# Reshaping a minibinder against a DUF1499 protein

The surface this binder covers is made mostly of loops, with nonpolar side chains set among charged groups and stretches of backbone available for hydrogen bonding. It belongs to a DUF1499 domain-containing protein from Acetobacteraceae, and the binder is a helical miniprotein of 94 residues.

Target sequence: MSTLSLLMGRGTAGLPQAEPVDFNGLVLPPSPNAHLAAPAGATAERHETTPLLPVSPEAAWAALRMLGEGEARTWKLAEWPDRRQVQWVVRTRLANFPDIVVGQIVPLPGGSGLFLYSRSLIGYSDFGVNKRRIAEWRARMDGALRAP

Starting binder: SKRELDREIRELLQELKDIGLLSPKMKDRFMAAFRAVDEEKASEILEKIQKGLESGLEEELRAFFRKMDESDGVTPEDLYELARFLEAVLEESR

Predicted complex (target, then binder):
């Protein structure tokens, strides 16, 4: 698929079919256009560590699967509830670049672990966009877990 | 240096204005946005625009700048998108 076809799509249109990400076997891309937040020891590499969430996996999943709902330029690609994984595409404002956000909940002693992984489908450098997005989504997740 | 980078940016933006790619208003908005970006990123963006011009991407730049003009201002994120766009177009042409 070409760069132009990926840029011309609206929402989820024109994107590859979503497949679940296996974080256990994840190999980060060599290009600086991805950012991974993950529990300690859960992946071979990660850019930042997510802390234990002191909530049940079911409660964490309920919050995570709604995390992109209502957000500008954000569309859900797929869910796999039995994996507690969800994926969205976020399209940039001017050039319509499709960036993919993957979220997953795992059970941990005392609560839940959170994976959030944002990567660009197009380009080499993202100029920090995926890192900034992960920071925003982590803050939103923290807020969602505090809200009734 | 910061003063030297600022001068290079002003010269490039003036060139873009002189060849009709930027309006005077957009030139000022670009300059403000460049000043809000750290020096390393600003230098990279500057180089991408220069490479775009050298590679004959004037029409691609014109189209992108028109979208920026339509969208109510220029931000650091817009400059990052511009750099990503130029990189993608240059790679596609290989």
């Amino acid at each position: 698929m070409s760069t132009l076809s990926l840029l011309m799509g609206r929402g989820t249109a024109g994107l590859p079919q979503a497949e679940p990400v296996d974080f256990n076997g994840l190999v980060l891309p060599p290009s600086p256009n991805a950012h991974l937040a993950a529990p300690a020891g859960a992946t071979a590499e990660r850019h930042e560590t997510t802390p234990l969430l002191p909530v049940s996996p079911e409660a964490a999943w309920a919050a995570l699967r709604m995390l992109g709902e209502g957000e500008a330029r954000t569309w859900k690609l797929a869910e796999w509830p039995d994996r507690r994984q969800v994926q969205w595409v976020v399209r940039t404002r001017l050039a319509n670049f499709p960036d993919i956000v993957v979220g997953q909940i795992v059970p941990l002693p005392g609560g839940s672990g959170l994976f959030l992984y944002s990567r660009s489908l197009i380009g080499y450098s993202d100029f920090g966009v995926n890192k900034r997005r992960i920071a925003e989504w982590r803050a939103r997740m923290d807020g969602a877990l505090r809200a009734p | 240096s910061k003063r030297e980078l600022d001068r290079e940016i002003r010269e490039l933006l003036q060139e873009l204005k002189d060849i009709g790619l930027l309006s005077p208003k957009m030139k000022d908005r670009f300059m403000a946005a460049f000043r809000a970006v750290d020096e390393e990123k600003a230098s990279e963006i500057l180089e991408k625009i220069q490479k775009g011009l050298e590679s004959g991407l004037e029409e691609e730049l014109r189209a992108f700048f028109r979208k920026m003009d339509e969208s109510d201002g220029v931000t650091p994120e817009d400059l990052y998108e511009l750099a990503r766009f130029l990189e993608a177009v240059l790679e596609e042409s290989r």

Nothing here was measured in a lab: the structures are predictions, and each effect was judged from the computed interface.

One target loop presents R93, L94 and A95, flanked by strand residues T92 and F97. Another runs from I122 to G128 and includes the aromatic F127, with R132 on the helix just beyond. In the starting model, the binder's fifth helix spanned both loops, while its fourth met L94 and its third met F127. Each variant was built on, and compared with, the best design so far, called the working design.

## A83E

All told, the A83E variant was predicted to bind the target more weakly. Binder A83, on the fifth helix, rested against the target's F127. Glutamate still touched that ring, but the binder's E44 lost contact with it, while binder E81 picked up target F97. An aromatic face offers a carboxylate little compensation for losing water, which may explain the cost. The starting sequence remained the working design.

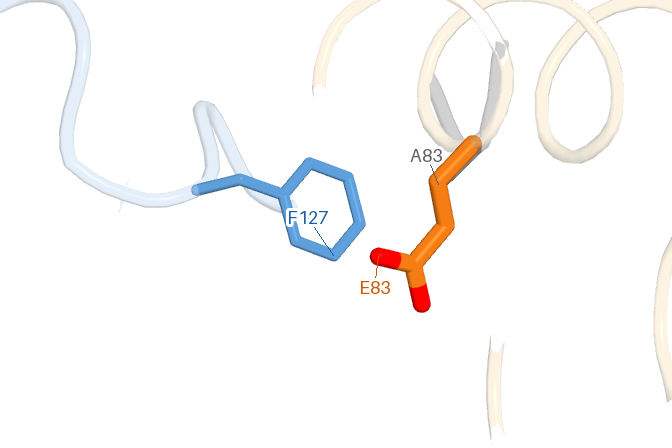
A83E beside target F127, with the old side chain in gray, the new one in orange and the target's residues in blue. The close-ups each come from a single predicted structure, whose polar contacts are dashed; some don't hold up in repeat predictions, and the text doesn't count them.

## E81D

Under E81D, predicted binding to the target was better. Binder E81, also on the fifth helix, had hydrogen-bonded to target T92 and to the backbone of R93, L94 and A95. Aspartate gave up the R93 bond, kept the others, and packed against A95 in place of L94. Elsewhere, binder M68 met target L94, E87 met S125 and E92 met L4.

Aspartate carries the same charge on a shorter, less flexible arm, which plausibly let the binder settle more snugly against this loop. E81D entered the working design.

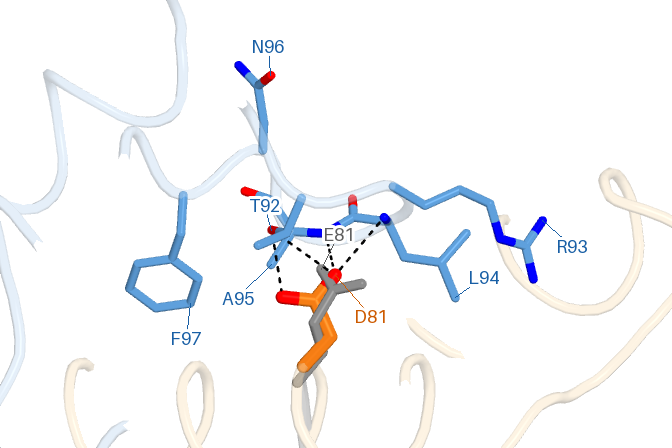
E81D with the target segment from T92 to F97.

## D81K

D81K against the working design was a large predicted loss, and the model could no longer place the binder with confidence. Aspartate had been well suited to accepting hydrogen bonds from target T92 and the backbone of L94 and A95. Lysine is long and positive, and its amino group donates such bonds instead, so it probably could not serve this loop. D81 stayed.

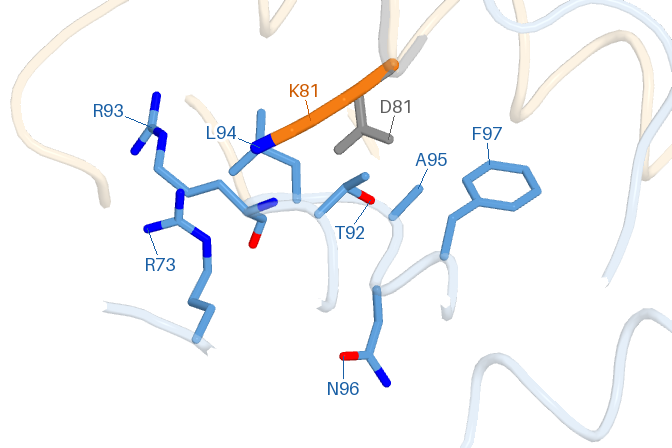
D81K, laid onto the earlier design's pose, with target R73 and T92 to F97.

## S71R

What S71R produced was far weaker predicted binding, with no dependable docking arrangement. Binder S71 sat in the loop between the fourth and fifth helices, where it only grazed target R93 and L94. Little direct contact was there to lose, so the likelier trouble was what arrived: a bulky positive group near the target's own arginine. The swap was dropped.

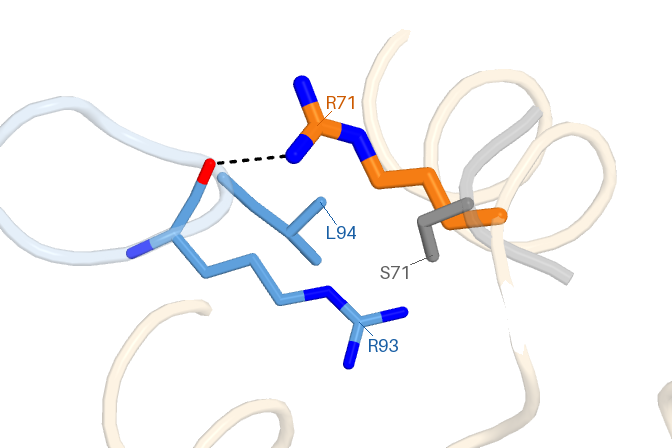
S71R near target R93 and L94.

## E77L + R84T

Taken together, E77L + R84T was predicted to bind much more weakly, and its position on the target became uncertain. Both residues lay on the binder's fifth helix. E77 had formed a salt bridge with target R132. R84 had formed another with D99, hydrogen-bonded to S120, and lain against F97, D126 and F127.

Neither leucine nor threonine can form a salt bridge, and threonine lacks arginine's reach. The damage cannot be divided between the swaps, and neither was kept.

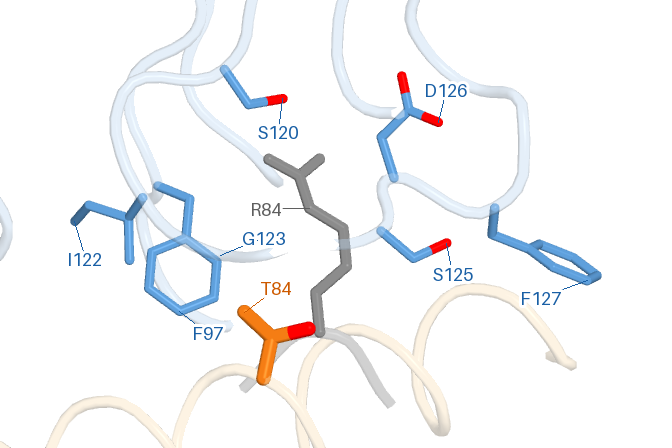
R84T, from the E77L + R84T variant, among target F97, S120, D126 and F127.

## G73S + R84Y

Under G73S + R84Y, computed binding was far worse, again without a trustworthy pose. Binder G73, in the loop before the fifth helix, had only brushed target R93, though serine there might restrict the turn. Tyrosine at binder position 84 could in principle pack against aromatic neighbors, but has no positive charge for target D99. Either swap could have contributed, and both were discarded.

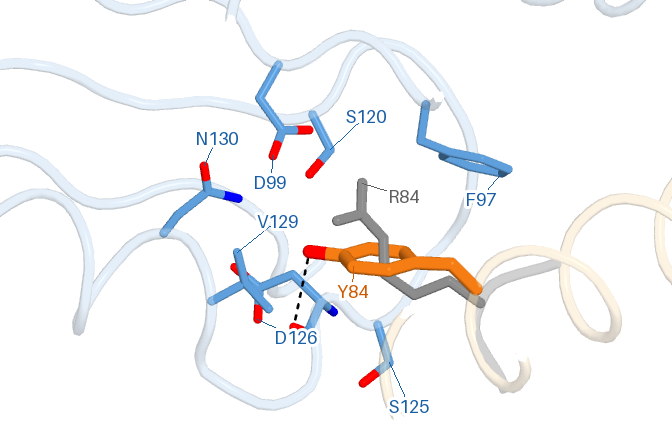
R84Y, from the G73S + R84Y variant, near target F97, D99, S120 and D126.

## A83D

Set against the working design, A83D came out behind in predicted binding. Where alanine had packed against target F127, aspartate hardly reached the ring, and the binder shifted. Binder E44 lost F127, and E77 exchanged its salt bridge to R132 for contact with T92.

Binder V37 now touched F127, P76 touched R132, and K41 moved away from the like-charged R132, but these changes apparently did not compensate. As with glutamate, an acid seemed a poor neighbor for the ring. Alanine stayed.

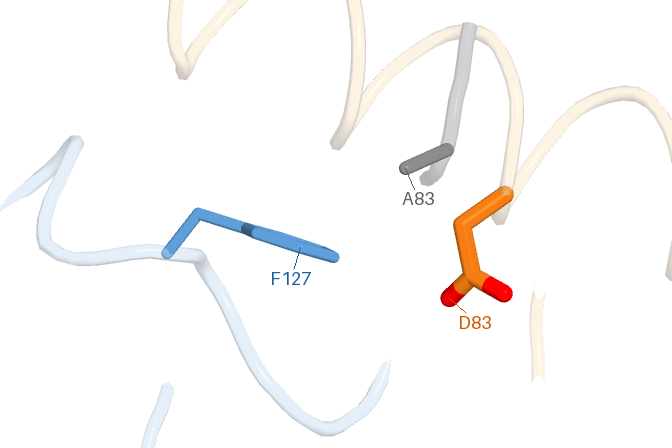
A83D beside target F127.

## E77D

What E77D produced was tighter predicted binding. At the beginning of the binder's fifth helix, the shorter acid preserved the salt bridge to target R132. The backbone of binder G73 gained a hydrogen bond to target R93, while binder E87 stopped packing against S125.

Holding the same charge pair on a shorter tether may have drawn the neighboring binder loop toward R93. E77D joined E81D in the working design.

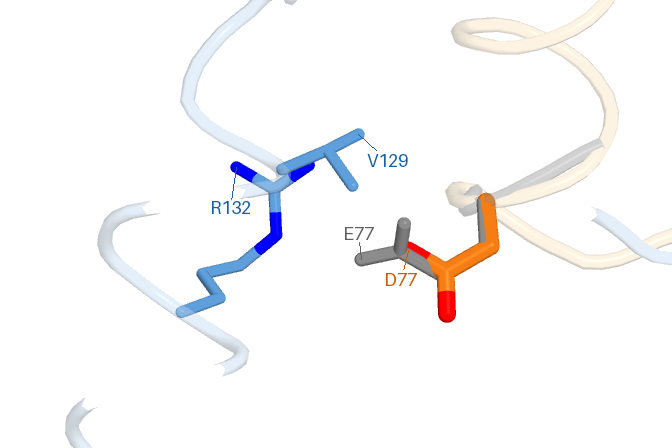
E77D near target V129 and R132.

## Y80A

All told, the Y80A variant was predicted to bind more strongly. Binder Y80, on the fifth helix, had lain against target F127 and R132, and alanine kept only the F127 contact. Other binder residues moved in: I45 and K48 of the third helix reached F127, and P76 reached R132. Binder K41 no longer sat near the like-charged R132, while E92 lost its hydrogen bonds to target S2 and T3.

The tyrosine may have been acting as a spacer, keeping the third helix from closing around F127. Y80A was carried forward.

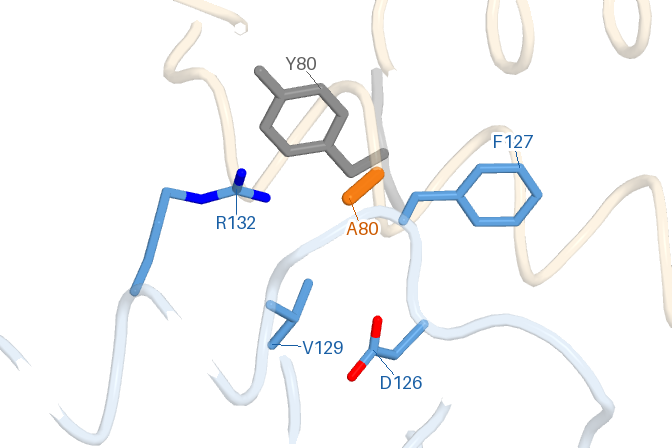
Y80A with target D126, F127, V129 and R132.

## R84E

Under R84E, predicted binding was far worse. Glutamate still lay against target F97, D126 and F127, but the salt bridge to D99 and hydrogen bond to S120 were gone. Binder E87 also lost its bond to the backbone of S125.

Packing alone apparently could not sustain this position, particularly with a negative charge brought into the neighborhood of target D99 and D126. This single swap supports the idea that losing arginine hurt the earlier paired variants too. R84 stayed.

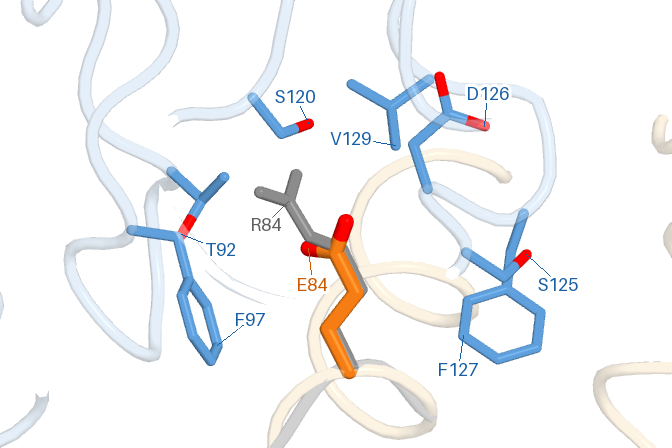
R84E among target F97, S120, D126 and F127.

## S71E

S71E against the working design was roughly a tie in predicted binding. By this stage, the binder's loop serine was hydrogen-bonded to target R93. Glutamate replaced that bond with a salt bridge and packed along the arginine.

Binder D78 offered R93 an acidic partner already, so another may have added little. Still, a negative charge was tolerated where a positive one had not been. The working design kept serine.

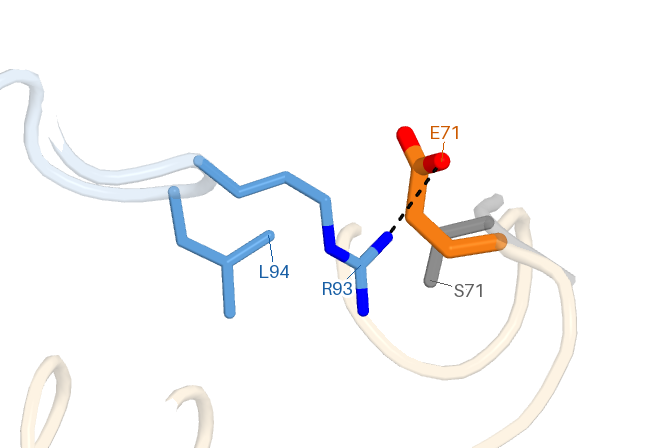
S71E near target R93 and L94.

## E87R

What E87R produced was much weaker predicted binding. Binder E87, farther along the fifth helix, had hydrogen-bonded to the backbone of target Y124 and S125 and touched F127. Arginine lost all of this and simply leaned against Y124.

A carboxylate can accept hydrogen bonds from a loop's backbone NH groups, and arginine cannot. That mismatch is the likely cause, echoing the lysine at binder position 81. E87 was retained.

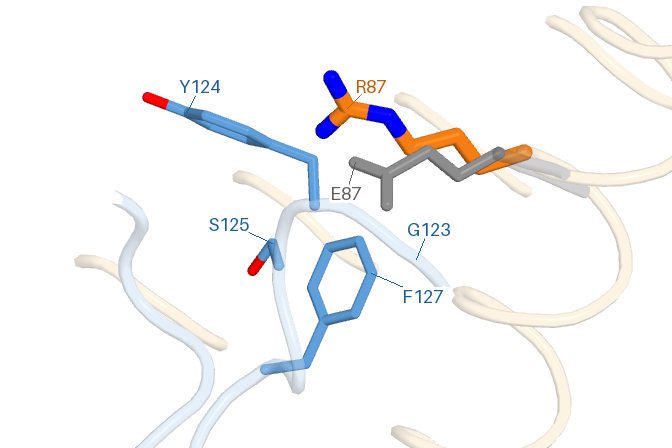
E87R beside target G123, Y124, S125 and F127.

## K41H + S71V

Overall, the K41H + S71V variant was predicted to bind more strongly. On the binder's third helix, histidine kept lysine's contact with target F127 and added G128. In the binder loop, valine traded serine's hydrogen bond to target R93 for packing against it. Binder E87 gained a hydrogen bond to S125, while F64 lost contact with A95 and A80 with F127.

A compact, mostly neutral ring may suit the F127 region, and valine can rest against the nonpolar stem of an arginine. Neither swap was tested alone, so the gain belongs to the pair. Both entered the working design.

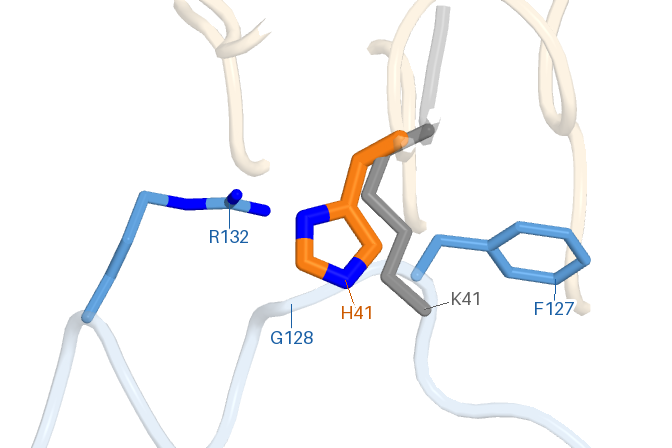
K41H, from the K41H + S71V variant, with target F127, G128 and R132.

## A83T

Under A83T, modelled binding was worse. Threonine still packed against target F127, and binder F64 regained A95, but binder E87 lost its newly acquired hydrogen bond to S125.

Threonine is uncharged, so charge alone cannot explain the results at binder position 83. Glutamate, aspartate and threonine are all larger and more polar than alanine, suggesting that this spot suits a small nonpolar group. A83 stayed.

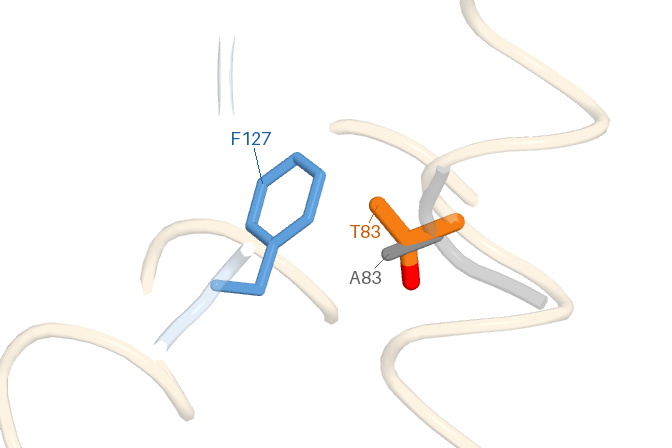
A83T beside target F127.

## P76R

P76R and the working design finished about level in predicted binding. Proline, at the start of the binder's fifth helix, had packed against target R132. Arginine kept that contact while bringing like charges close together, and binder E87 stopped packing against target Y124.

The contacts do not explain why this cost so little, though nearby binder D77 may have softened the repulsion. Proline was kept.

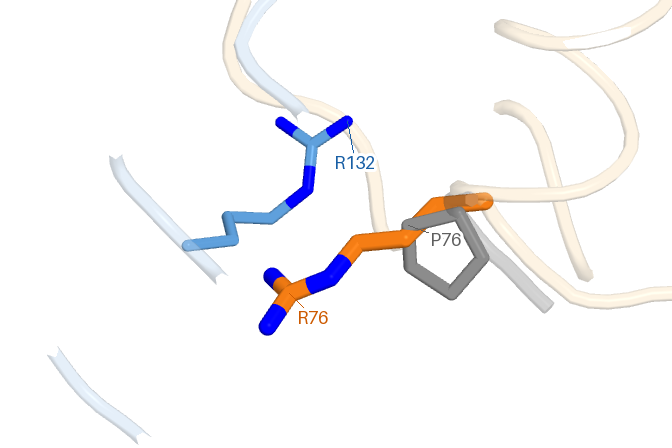
P76R beside target R132.

## The resulting design

The best design overall carried K41H + S71V + E77D + Y80A + E81D. It was predicted to bind far better than the starting sequence, with a confidently modelled interface.

Final binder: SKRELDREIRELLQELKDIGLLSPKMKDRFMAAFRAVDEEHASEILEKIQKGLESGLEEELRAFFRKMDEVDGVTPDDLADLARFLEAVLEESR

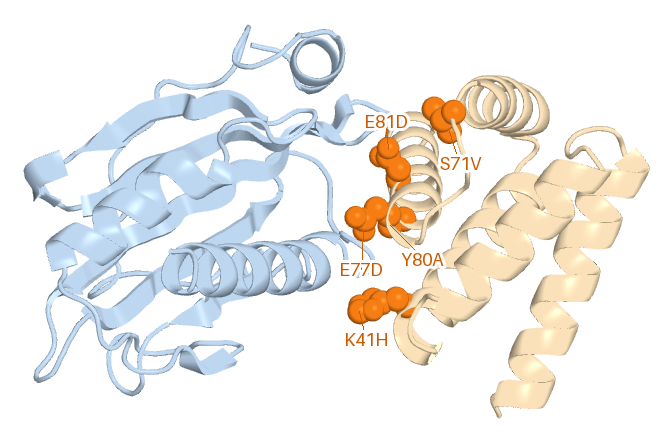
The whole final complex, with the target in pale blue, the binder in pale orange and the side chains that differ from the start as orange spheres.

## What this target wants

The predictions favor a binder whose fifth helix supplies precisely placed charges. Binder position 84 wants arginine, reaching target D99 and S120 while packing against F97 and F127. Positions 81 and 87 want acids that hydrogen-bond to the target's loop backbones: aspartate for L94 and A95, and glutamate for Y124 and S125. Binder D77 and D78 pair with target R132 and R93, and at both 77 and 81 the shorter acid was preferred.

Around target F127, the models favor alanine at binder positions 80 and 83, apparently leaving room for H41, E44, I45 and K48 to meet the ring. Binder F64 and M68 provide nonpolar cover for target L94. Histidine at binder position 41 and valine at 71 were favored as a pair, while position 76 accepted either proline or arginine.

The changes to avoid, by these predictions, are replacing binder R84, putting a positive side chain at 71, 81 or 87, and making position 83 larger and more polar.